Researcher: The target is a MerR-family DNA-binding response regulator from Colwellia.

Target sequence: MDISKKSLLTPAEAAKLLHVAPTTIRHWAQIGRLPFISTPGGHRRFDRNDILSLMSTPKINVKNDFSILIIEDDKEFADMLTQFLENLFPYAKIKIAYNPFDAGDLLHTVKPDVVMLDLMMVGMDGFSICHRIKSTPATANIIVIAMTGALTDDNVSRIVALGAETCFGKPLNFTLLEKTIKQLVEQKKATS

Starting minibinder sequence: MIKFDKSTKKELKLIFRMASHQTGKPFTEDNLTDEEREEINNLVNAGISFSFLFEVILDIVKER

Folding the sequences together gives this model.
């Protein structure tokens, strides 16, 4: 069935486009993974563009190097996060600091475009690190994205007030993280 | 039985490792049912993003 011109899809039509069962579409809607509207009869409908946005991103023909420094003491998570980010951003240079002393060195030697900062590291005050980055002229332009296992309104408000762009809860939503990094890096390069 | 190509296998290995870490449930390609393998293969051929493929597989691991 060619549904390329319909603007609103039933669960079955969305399922066909994505090659999944309709129960999978309903499940994704139930857990908030797909936006939907309800008909007066209580049936779900999905915007075609929302369904298509789950499919491949356009090939990026970009020779724009950018760099990410991950500041995270969970070595296994940091190593996997590095590999995920390499898949999401093949042209990015990614480095890891497993502790605050290495972070201090790497901030100045790597000069990253983006810092992914764990707020809840042992022996380390992530809020103080964000403050230092944003208050030091040599590093103030670094995009800081915080990560925390304790996502509270207070923690988010505090880290944003210190200059972080945003804060993600753990476990990370990689779809949202990818979108966020793309937008922030593009905005930074456009204002240069 | 559907077999994934080399680049897909490499991506899936990373996805299973992260999903296992996030859930505490060990899971590899060998744990997939034939139906799940077909679903994943169809998504890959339809051009689903790496990020969303992870979320689909994470849901599979969580339910098992």
């Amino acid at each position: 069935m060619d549904i390329s011109k319909k603007s609103l899809l039933t669960p079955a039509e969305a399922a066909k486009l994505l090659h999944v069962a309709p129960t999978t579409i309903r499940h994704w809607a139930q857990i908030g993974r797909l936006p939907f509207i309800s008909t007066p009869g209580g049936h779900r409908r999905f915007d075609r563009n929302d369904i298509l946005s789950l499919m491949s991103t356009p090939k990026i023909n970009v020779k724009n190097d950018f760099s990410i420094l991950i500041i995270e003491d969970d070595k296994e998570f940091a190593d996997m996060l590095t590999q995920f980010l390499e898949n999401l951003f093949p042209y990015a240079k990614i480095k890891i600091a497993y502790n605050p002393f290495d972070a201090g060195d790497l901030l100045h030697t790597v000069k990253p475009d983006v810092v992914m900062l764990d707020l809840m590291m042992v022996g380390m005050d992530g809020f103080s690190i964000c403050h230092r980055i944003k208050s030091t002229p040599a590093t103030a332009n670094i995009i800081v994205i915080a990560m925390t296992g304790a996502l509270t309104d207070d923690n988010v408000s505090r880290i944003v007030a210190l200059g972080a762009e945003t804060c993600f809860g753990k476990p990370l939503n990689f779809t949202l993280l990818e979108k966020t990094i793309k937008q922030l890096v593009e905005q930074k390069k456009a204002t240069s | 039985m559907i077999k994934f190509d080399k680049s897909t296998k490499k991506e899936l290995k990373l996805i299973f490792r992260m999903a296992s870490h996030q859930t505490g449930k060990p899971f590899t390609e060998d744990n997939l049912t034939d139906e799940e393998r077909e679903e994943i293969n169809n998504l890959v051929n339809a051009g689903i993003s790496f990020s969303f493929l992870f979320e689909v597989i994470l849901d599979i691991v969580k339910e098992r």

Modeller: Every structure and every change in binding here is a prediction, not a measurement.

Researcher: What does S51R+F54M do in the binder's third helix?

Modeller: It is expected to hurt, so the start remains the parent sequence. R51 replaces serine's hydrogen bond to target E178 with a salt bridge, while M54 keeps phenylalanine's partners, target F84 and F174. Flexible methionine may fit those rings less well, but either swap could be responsible.

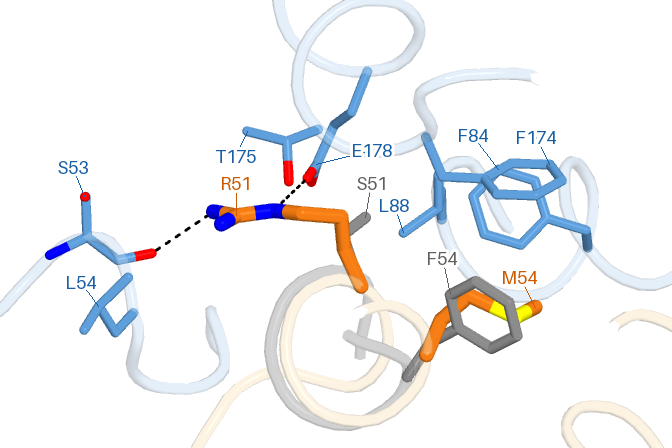
S51R+F54M near target F84, F174 and E178, with old side chains gray, new ones orange and target residues blue. Only one of the repeated predictions is pictured each time, with dashes for its possible hydrogen bonds; a bond that most other predictions lack is treated as absent in the text.

Researcher: And the loop swaps N31D+S49N?

Modeller: Predicted affinity increases, and both enter the parent sequence. Binder residue 49 keeps its backbone hydrogen bond with target L54, and the asparagine side chain adds bonds to the backbone of target S53 and L54. That amide probably explains the gain, since binder position 31 has no lasting contact either way.

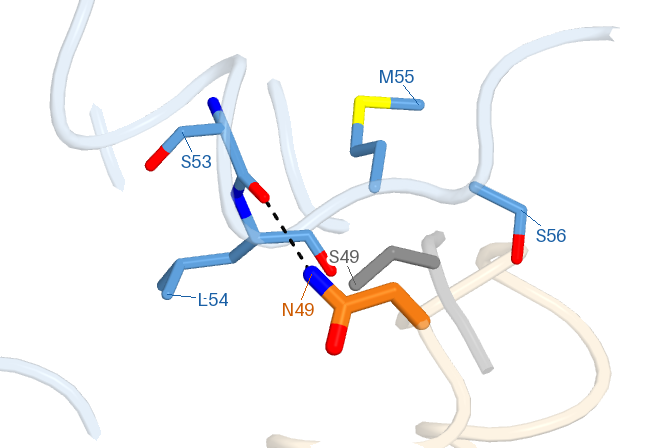
S49N beside target S53, L54, M55 and S56.

Researcher: How about F50D+D59L in helix 3?

Modeller: Predicted affinity holds about level, so the parent sequence stays. The binder gives up F50's packing against target F84 and N87, and D59's salt bridge to target R33. New contacts from binder H21 to target P171 and L172 may compensate.

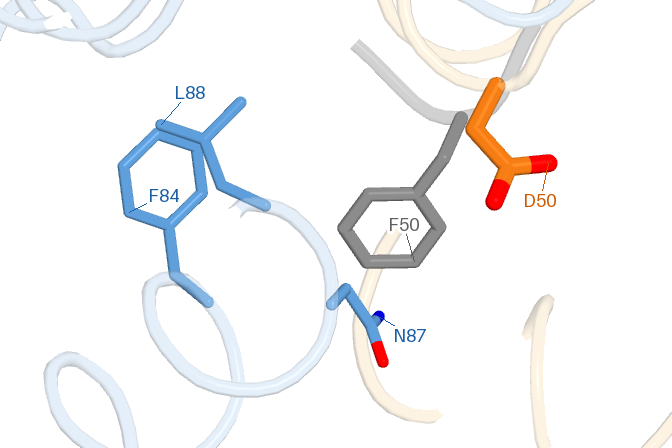
F50D with target F84, N87 and L88.

Researcher: What comes of M18E+F52V, in helices 1 and 3?

Modeller: Binding is expected to stay similar, and neither swap is kept. Binder M18 lies among target F77, M80, L81, F84 and F174, whereas glutamate reaches only M80. V52 retains target L54 but loses W28 and R33. The contacts don't explain why shedding this much packing is tolerated.

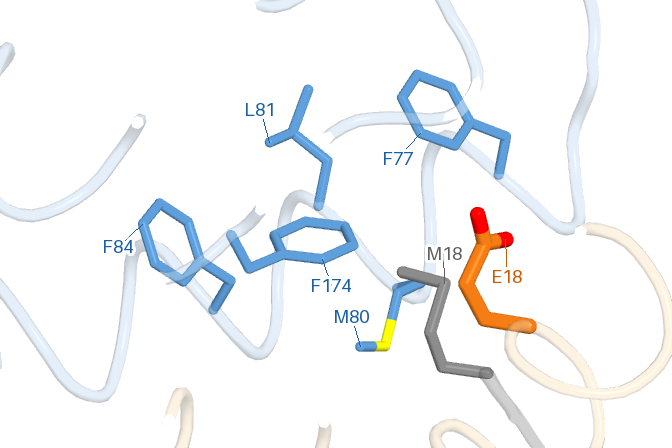
M18E among target F77, M80, L81, F84 and F174.

Researcher: Suppose helix 1 takes I15V+R17G?

Modeller: That is expected neither to help nor to hurt, leaving the parent sequence unchanged. Binder I15 only grazes target F84, so valine has little to lose. Glycine removes R17's salt bridge with target E76 and most of its contact with M80, perhaps offset by binder H21 settling against target P171 and L172.

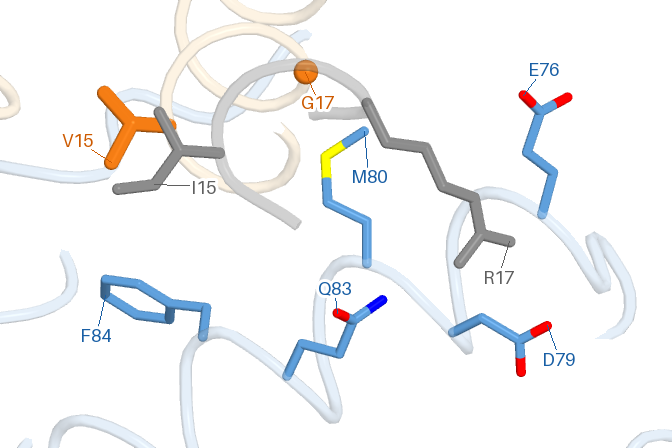
I15V+R17G near target E76, M80 and F84.

Researcher: What about E39K+N49D, in helix 2 and the following loop?

Modeller: Predicted affinity is essentially unchanged, and the pair is dropped. Binder residue 39 remains at the fringe, near target T24. Aspartate lacks asparagine's hydrogen-bond donor, and D49 loses the side-chain bonds to target S53 and L54. It bonds to target T57 instead, possibly an even trade.

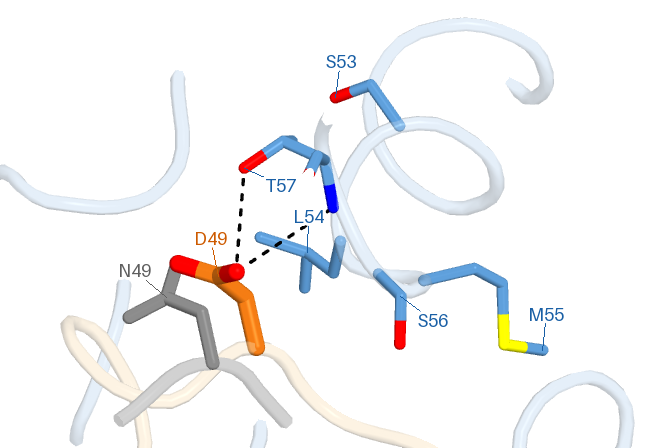
N49D alongside target S53, L54 and T57.

Researcher: And A46G+I48E, where helix 2 meets that loop?

Modeller: This is expected to be a weaker binder and is set aside. G46 loses alanine's contact with target H19, and E48 loses isoleucine's with target L54. Binder G47's backbone bonds to target S56 also disappear. Added flexibility, or a charge in place of a hydrophobic contact, could loosen this corner.

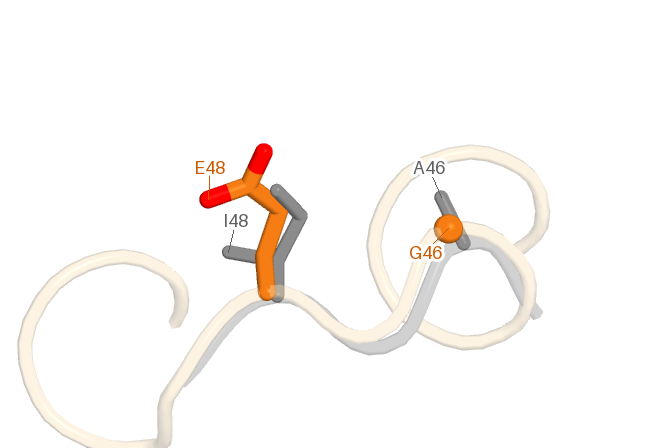
A46G+I48E, with the old binder laid onto the new pose.

Researcher: How does F50L+F54V fare in helix 3?

Modeller: Predicted affinity decreases sharply, so the parent sequence stands. L50 still meets target F84 and N87, and V54 still meets F84 and F174, though binder R17 loses its salt bridge to target E76. Removing both rings together may leave poorer packing, but the contacts hardly explain so large a drop.

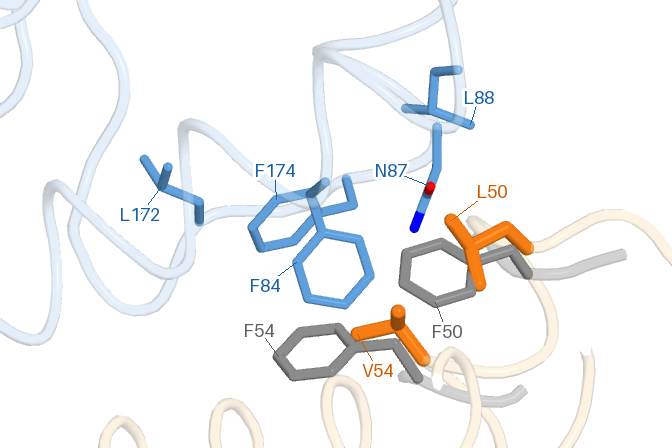
F50L+F54V facing target F84, N87 and F174.

Researcher: What happens with I48V+N49K in the loop?

Modeller: It is expected to hurt badly and is discarded. V48 makes a backbone bond to target S56 but no longer rests against L54. K49 keeps a side-chain bond to target S53 while losing the one to L54. Both swaps may therefore weaken the hold on the same target leucine.

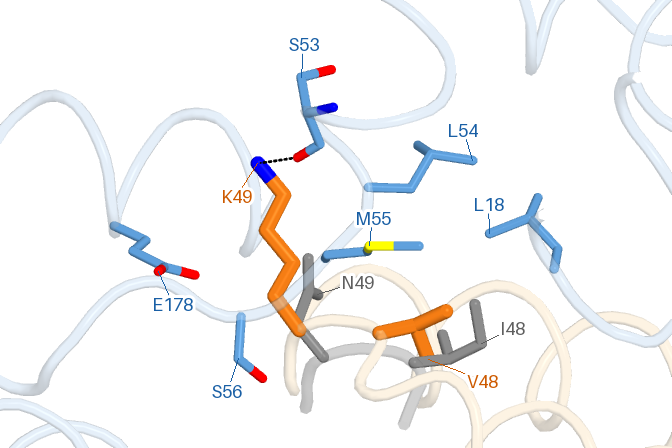
I48V+N49K around target S53, L54 and S56.

Researcher: And E11Q+Q22L in helix 1?

Modeller: Predicted affinity decreases, so neither carries forward. Q11 gains a hydrogen bond to target N87. L22 touches target P171 and F174 but cannot make glutamine's bond to the L172 backbone, and binder H21 loses target D74 and E76. This edge may prefer a polar partner to extra hydrophobic contact.

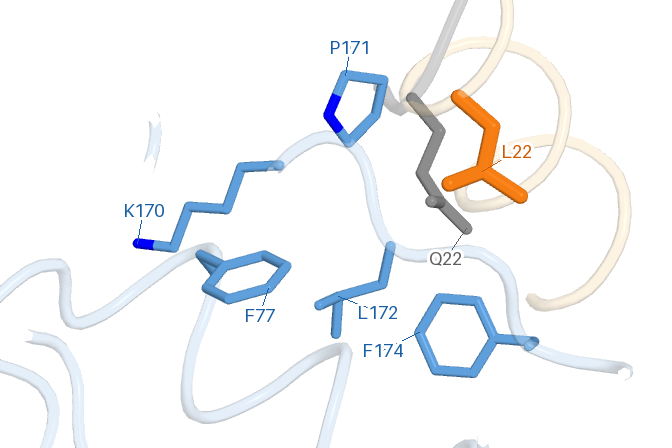
Q22L next to target P171, L172 and F174.

Researcher: What does G47A+F54R do, in the loop and helix 3?

Modeller: It is expected to be a comparable binder, and the parent sequence is retained. A47 loses glycine's backbone bonds to target S56. R54 leaves target F84 but still lies against F174 and forms a salt bridge with E178. Arginine's long hydrocarbon stem and charged tip may balance the losses.

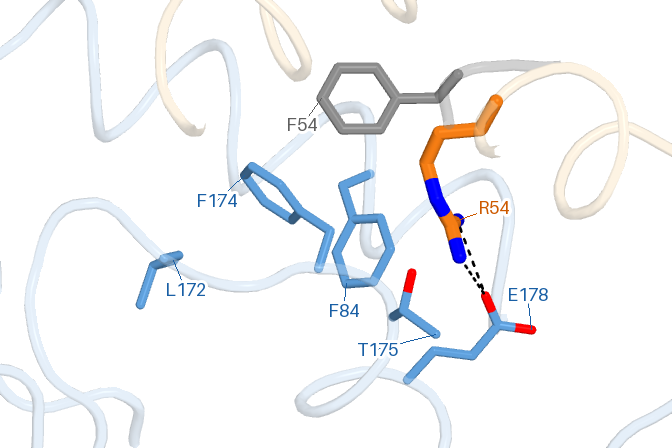
F54R with target F84, F174 and E178.

Researcher: How about E39L+F54N, in helices 2 and 3?

Modeller: This is expected to be a stronger binder and becomes the parent sequence. Where glutamate only skims target T24 and W28, L39 packs against V20, a natural hydrophobic match. N54 loses target F84 and F174 and just brushes T175, while binder H21 gains target P171 and L172. The new packing may outweigh the missing ring, though the step doesn't separate the swaps.

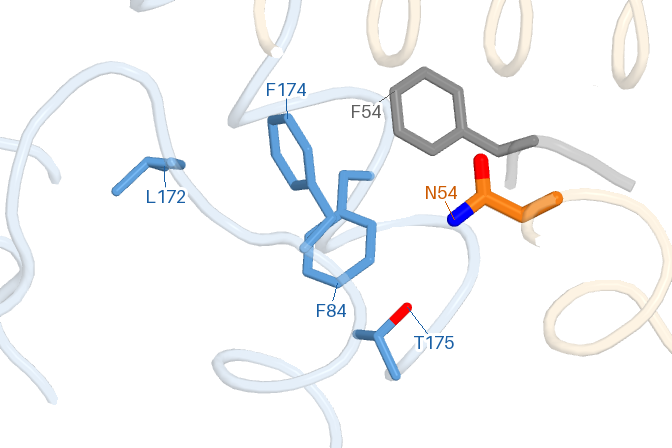
F54N near target F84, F174 and T175.

Researcher: What follows from A46G+N49Y?

Modeller: That step is expected to hurt and isn't kept. In helix 2, glycine gives up alanine's packing against target L18 and H19. In the loop, Y49 bonds to target E178 and K182, abandoning asparagine's side-chain bonds to the backbone of target S53, L54 and S56. The new partners apparently don't repay the combined losses.

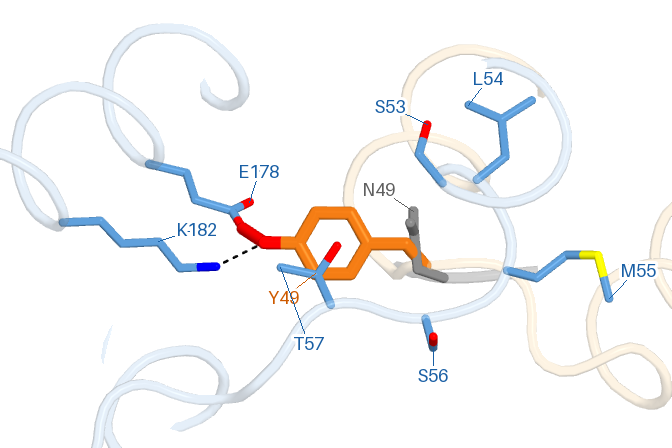
N49Y with target S53, L54, S56, E178 and K182.

Researcher: And R17I+A46Q, in helices 1 and 2?

Modeller: Predicted affinity decreases steeply, and the parent sequence stays. I17 keeps target M80 but loses arginine's salt bridges to E76 and D79. Q46 keeps target H19 but loses L18. Since removing binder R17 is tolerated in an earlier step, glutamine's bulk is a suspect, although arginine may matter more in this parent sequence.

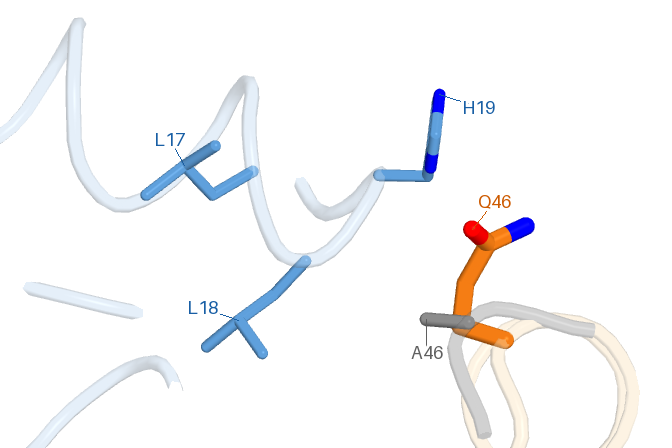
A46Q beside target L17, L18 and H19.

Researcher: What about L14D+L43S in those same helices?

Modeller: It is expected to be a far weaker binder and is dropped. In the parent sequence, L14 rests against target Q83, and L43 against V20 and W28. The variant cannot be placed reliably on the target, so its contacts are unknown. Replacing two leucines with small polar residues may disrupt the interface or the binder's own fold.

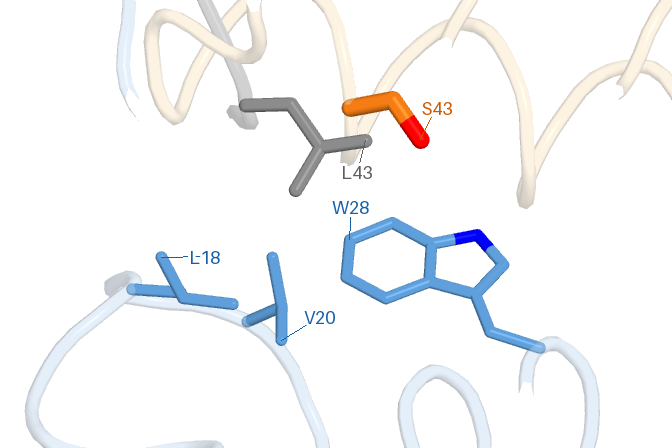
L43S with target L18, V20 and W28.

Researcher: How does M18W+E63L do, in helices 1 and 3?

Modeller: It is expected to hurt greatly, so neither swap stays. W18 gains target F77 and L172 but loses F84, and binder H21 comes away from target P171 and L172. The bulky indole may displace that histidine. Binder position 63 loses only a glancing contact with target H27.

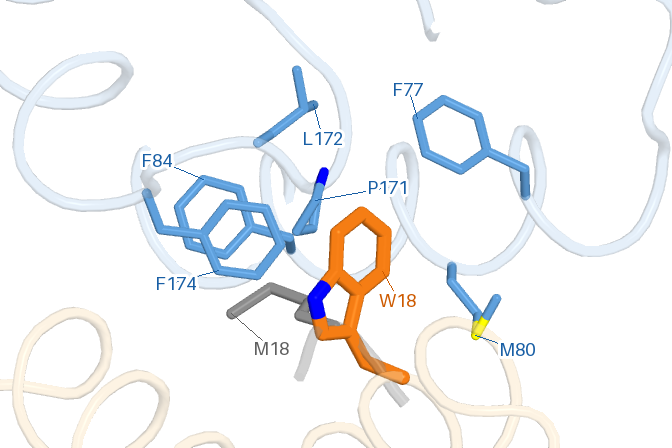
M18W amid target F77, M80, F84, L172 and F174.

Researcher: And F16L+N54F, also in helices 1 and 3?

Modeller: Predicted affinity increases, and both join the parent sequence. The restored F54 lies against target F174, and binder Q22 gains contact with target N173 and a bond to the F174 backbone. Aromatic packing is a plausible cause. Binder position 16 makes no lasting target contact either way, but could act through the fold.

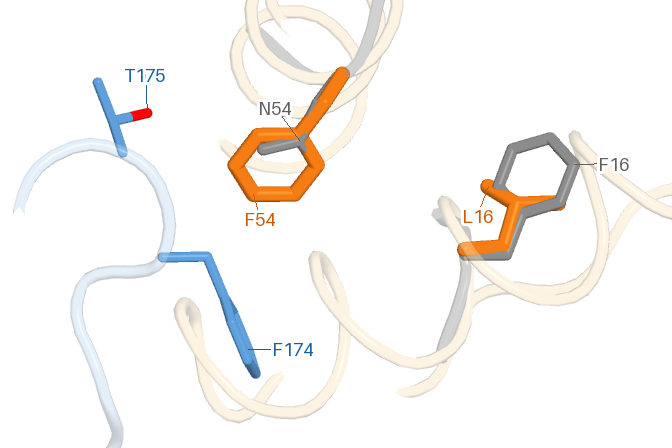
F16L+N54F with target F174 and T175.

Researcher: Which design comes out best overall?

Modeller: The one carrying F16L+N31D+E39L+S49N. It is expected to be a much stronger binder than the start, and its interface is modelled with confidence.

Final sequence: MIKFDKSTKKELKLILRMASHQTGKPFTEDDLTDEERELINNLVNAGINFSFLFEVILDIVKER

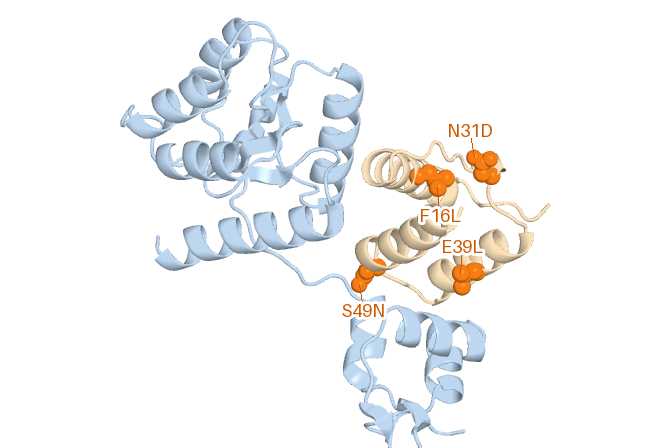
The whole final complex, with the target pale blue, the binder pale orange and side chains that differ from the start as orange spheres.

Researcher: What does this target want from a binder?

Modeller: The predictions favor hydrophobic side chains on helix 2: leucines at 39 and 43 for the target's V20 and W28 patch, and alanine at 46 against L18 and H19. In the binder's loop, they favor I48 against target L54, and N49 bonding to the backbone around it.

On helix 1, the favored design fits flexible M18 among target M80, F84 and F174, pairs R17 with target E76 and D79, and bonds H21 and Q22 to the backbone of target L172 and F174. On helix 3, F52 covers target W28, R33 and L54, F54 meets target F174, and E55 and D59 pair with target R33. Several of these helix 1 and helix 3 contacts can be lost with little predicted cost.

The predictions disfavor variants with glycine or glutamine at binder position 46, glutamate or valine at 48, lysine or tyrosine at 49, tryptophan at 18 or leucine at 22. The same goes for making both 14 and 43 polar, or shrinking both 50 and 54. Because every swap comes paired with another, each single-position preference remains an inference.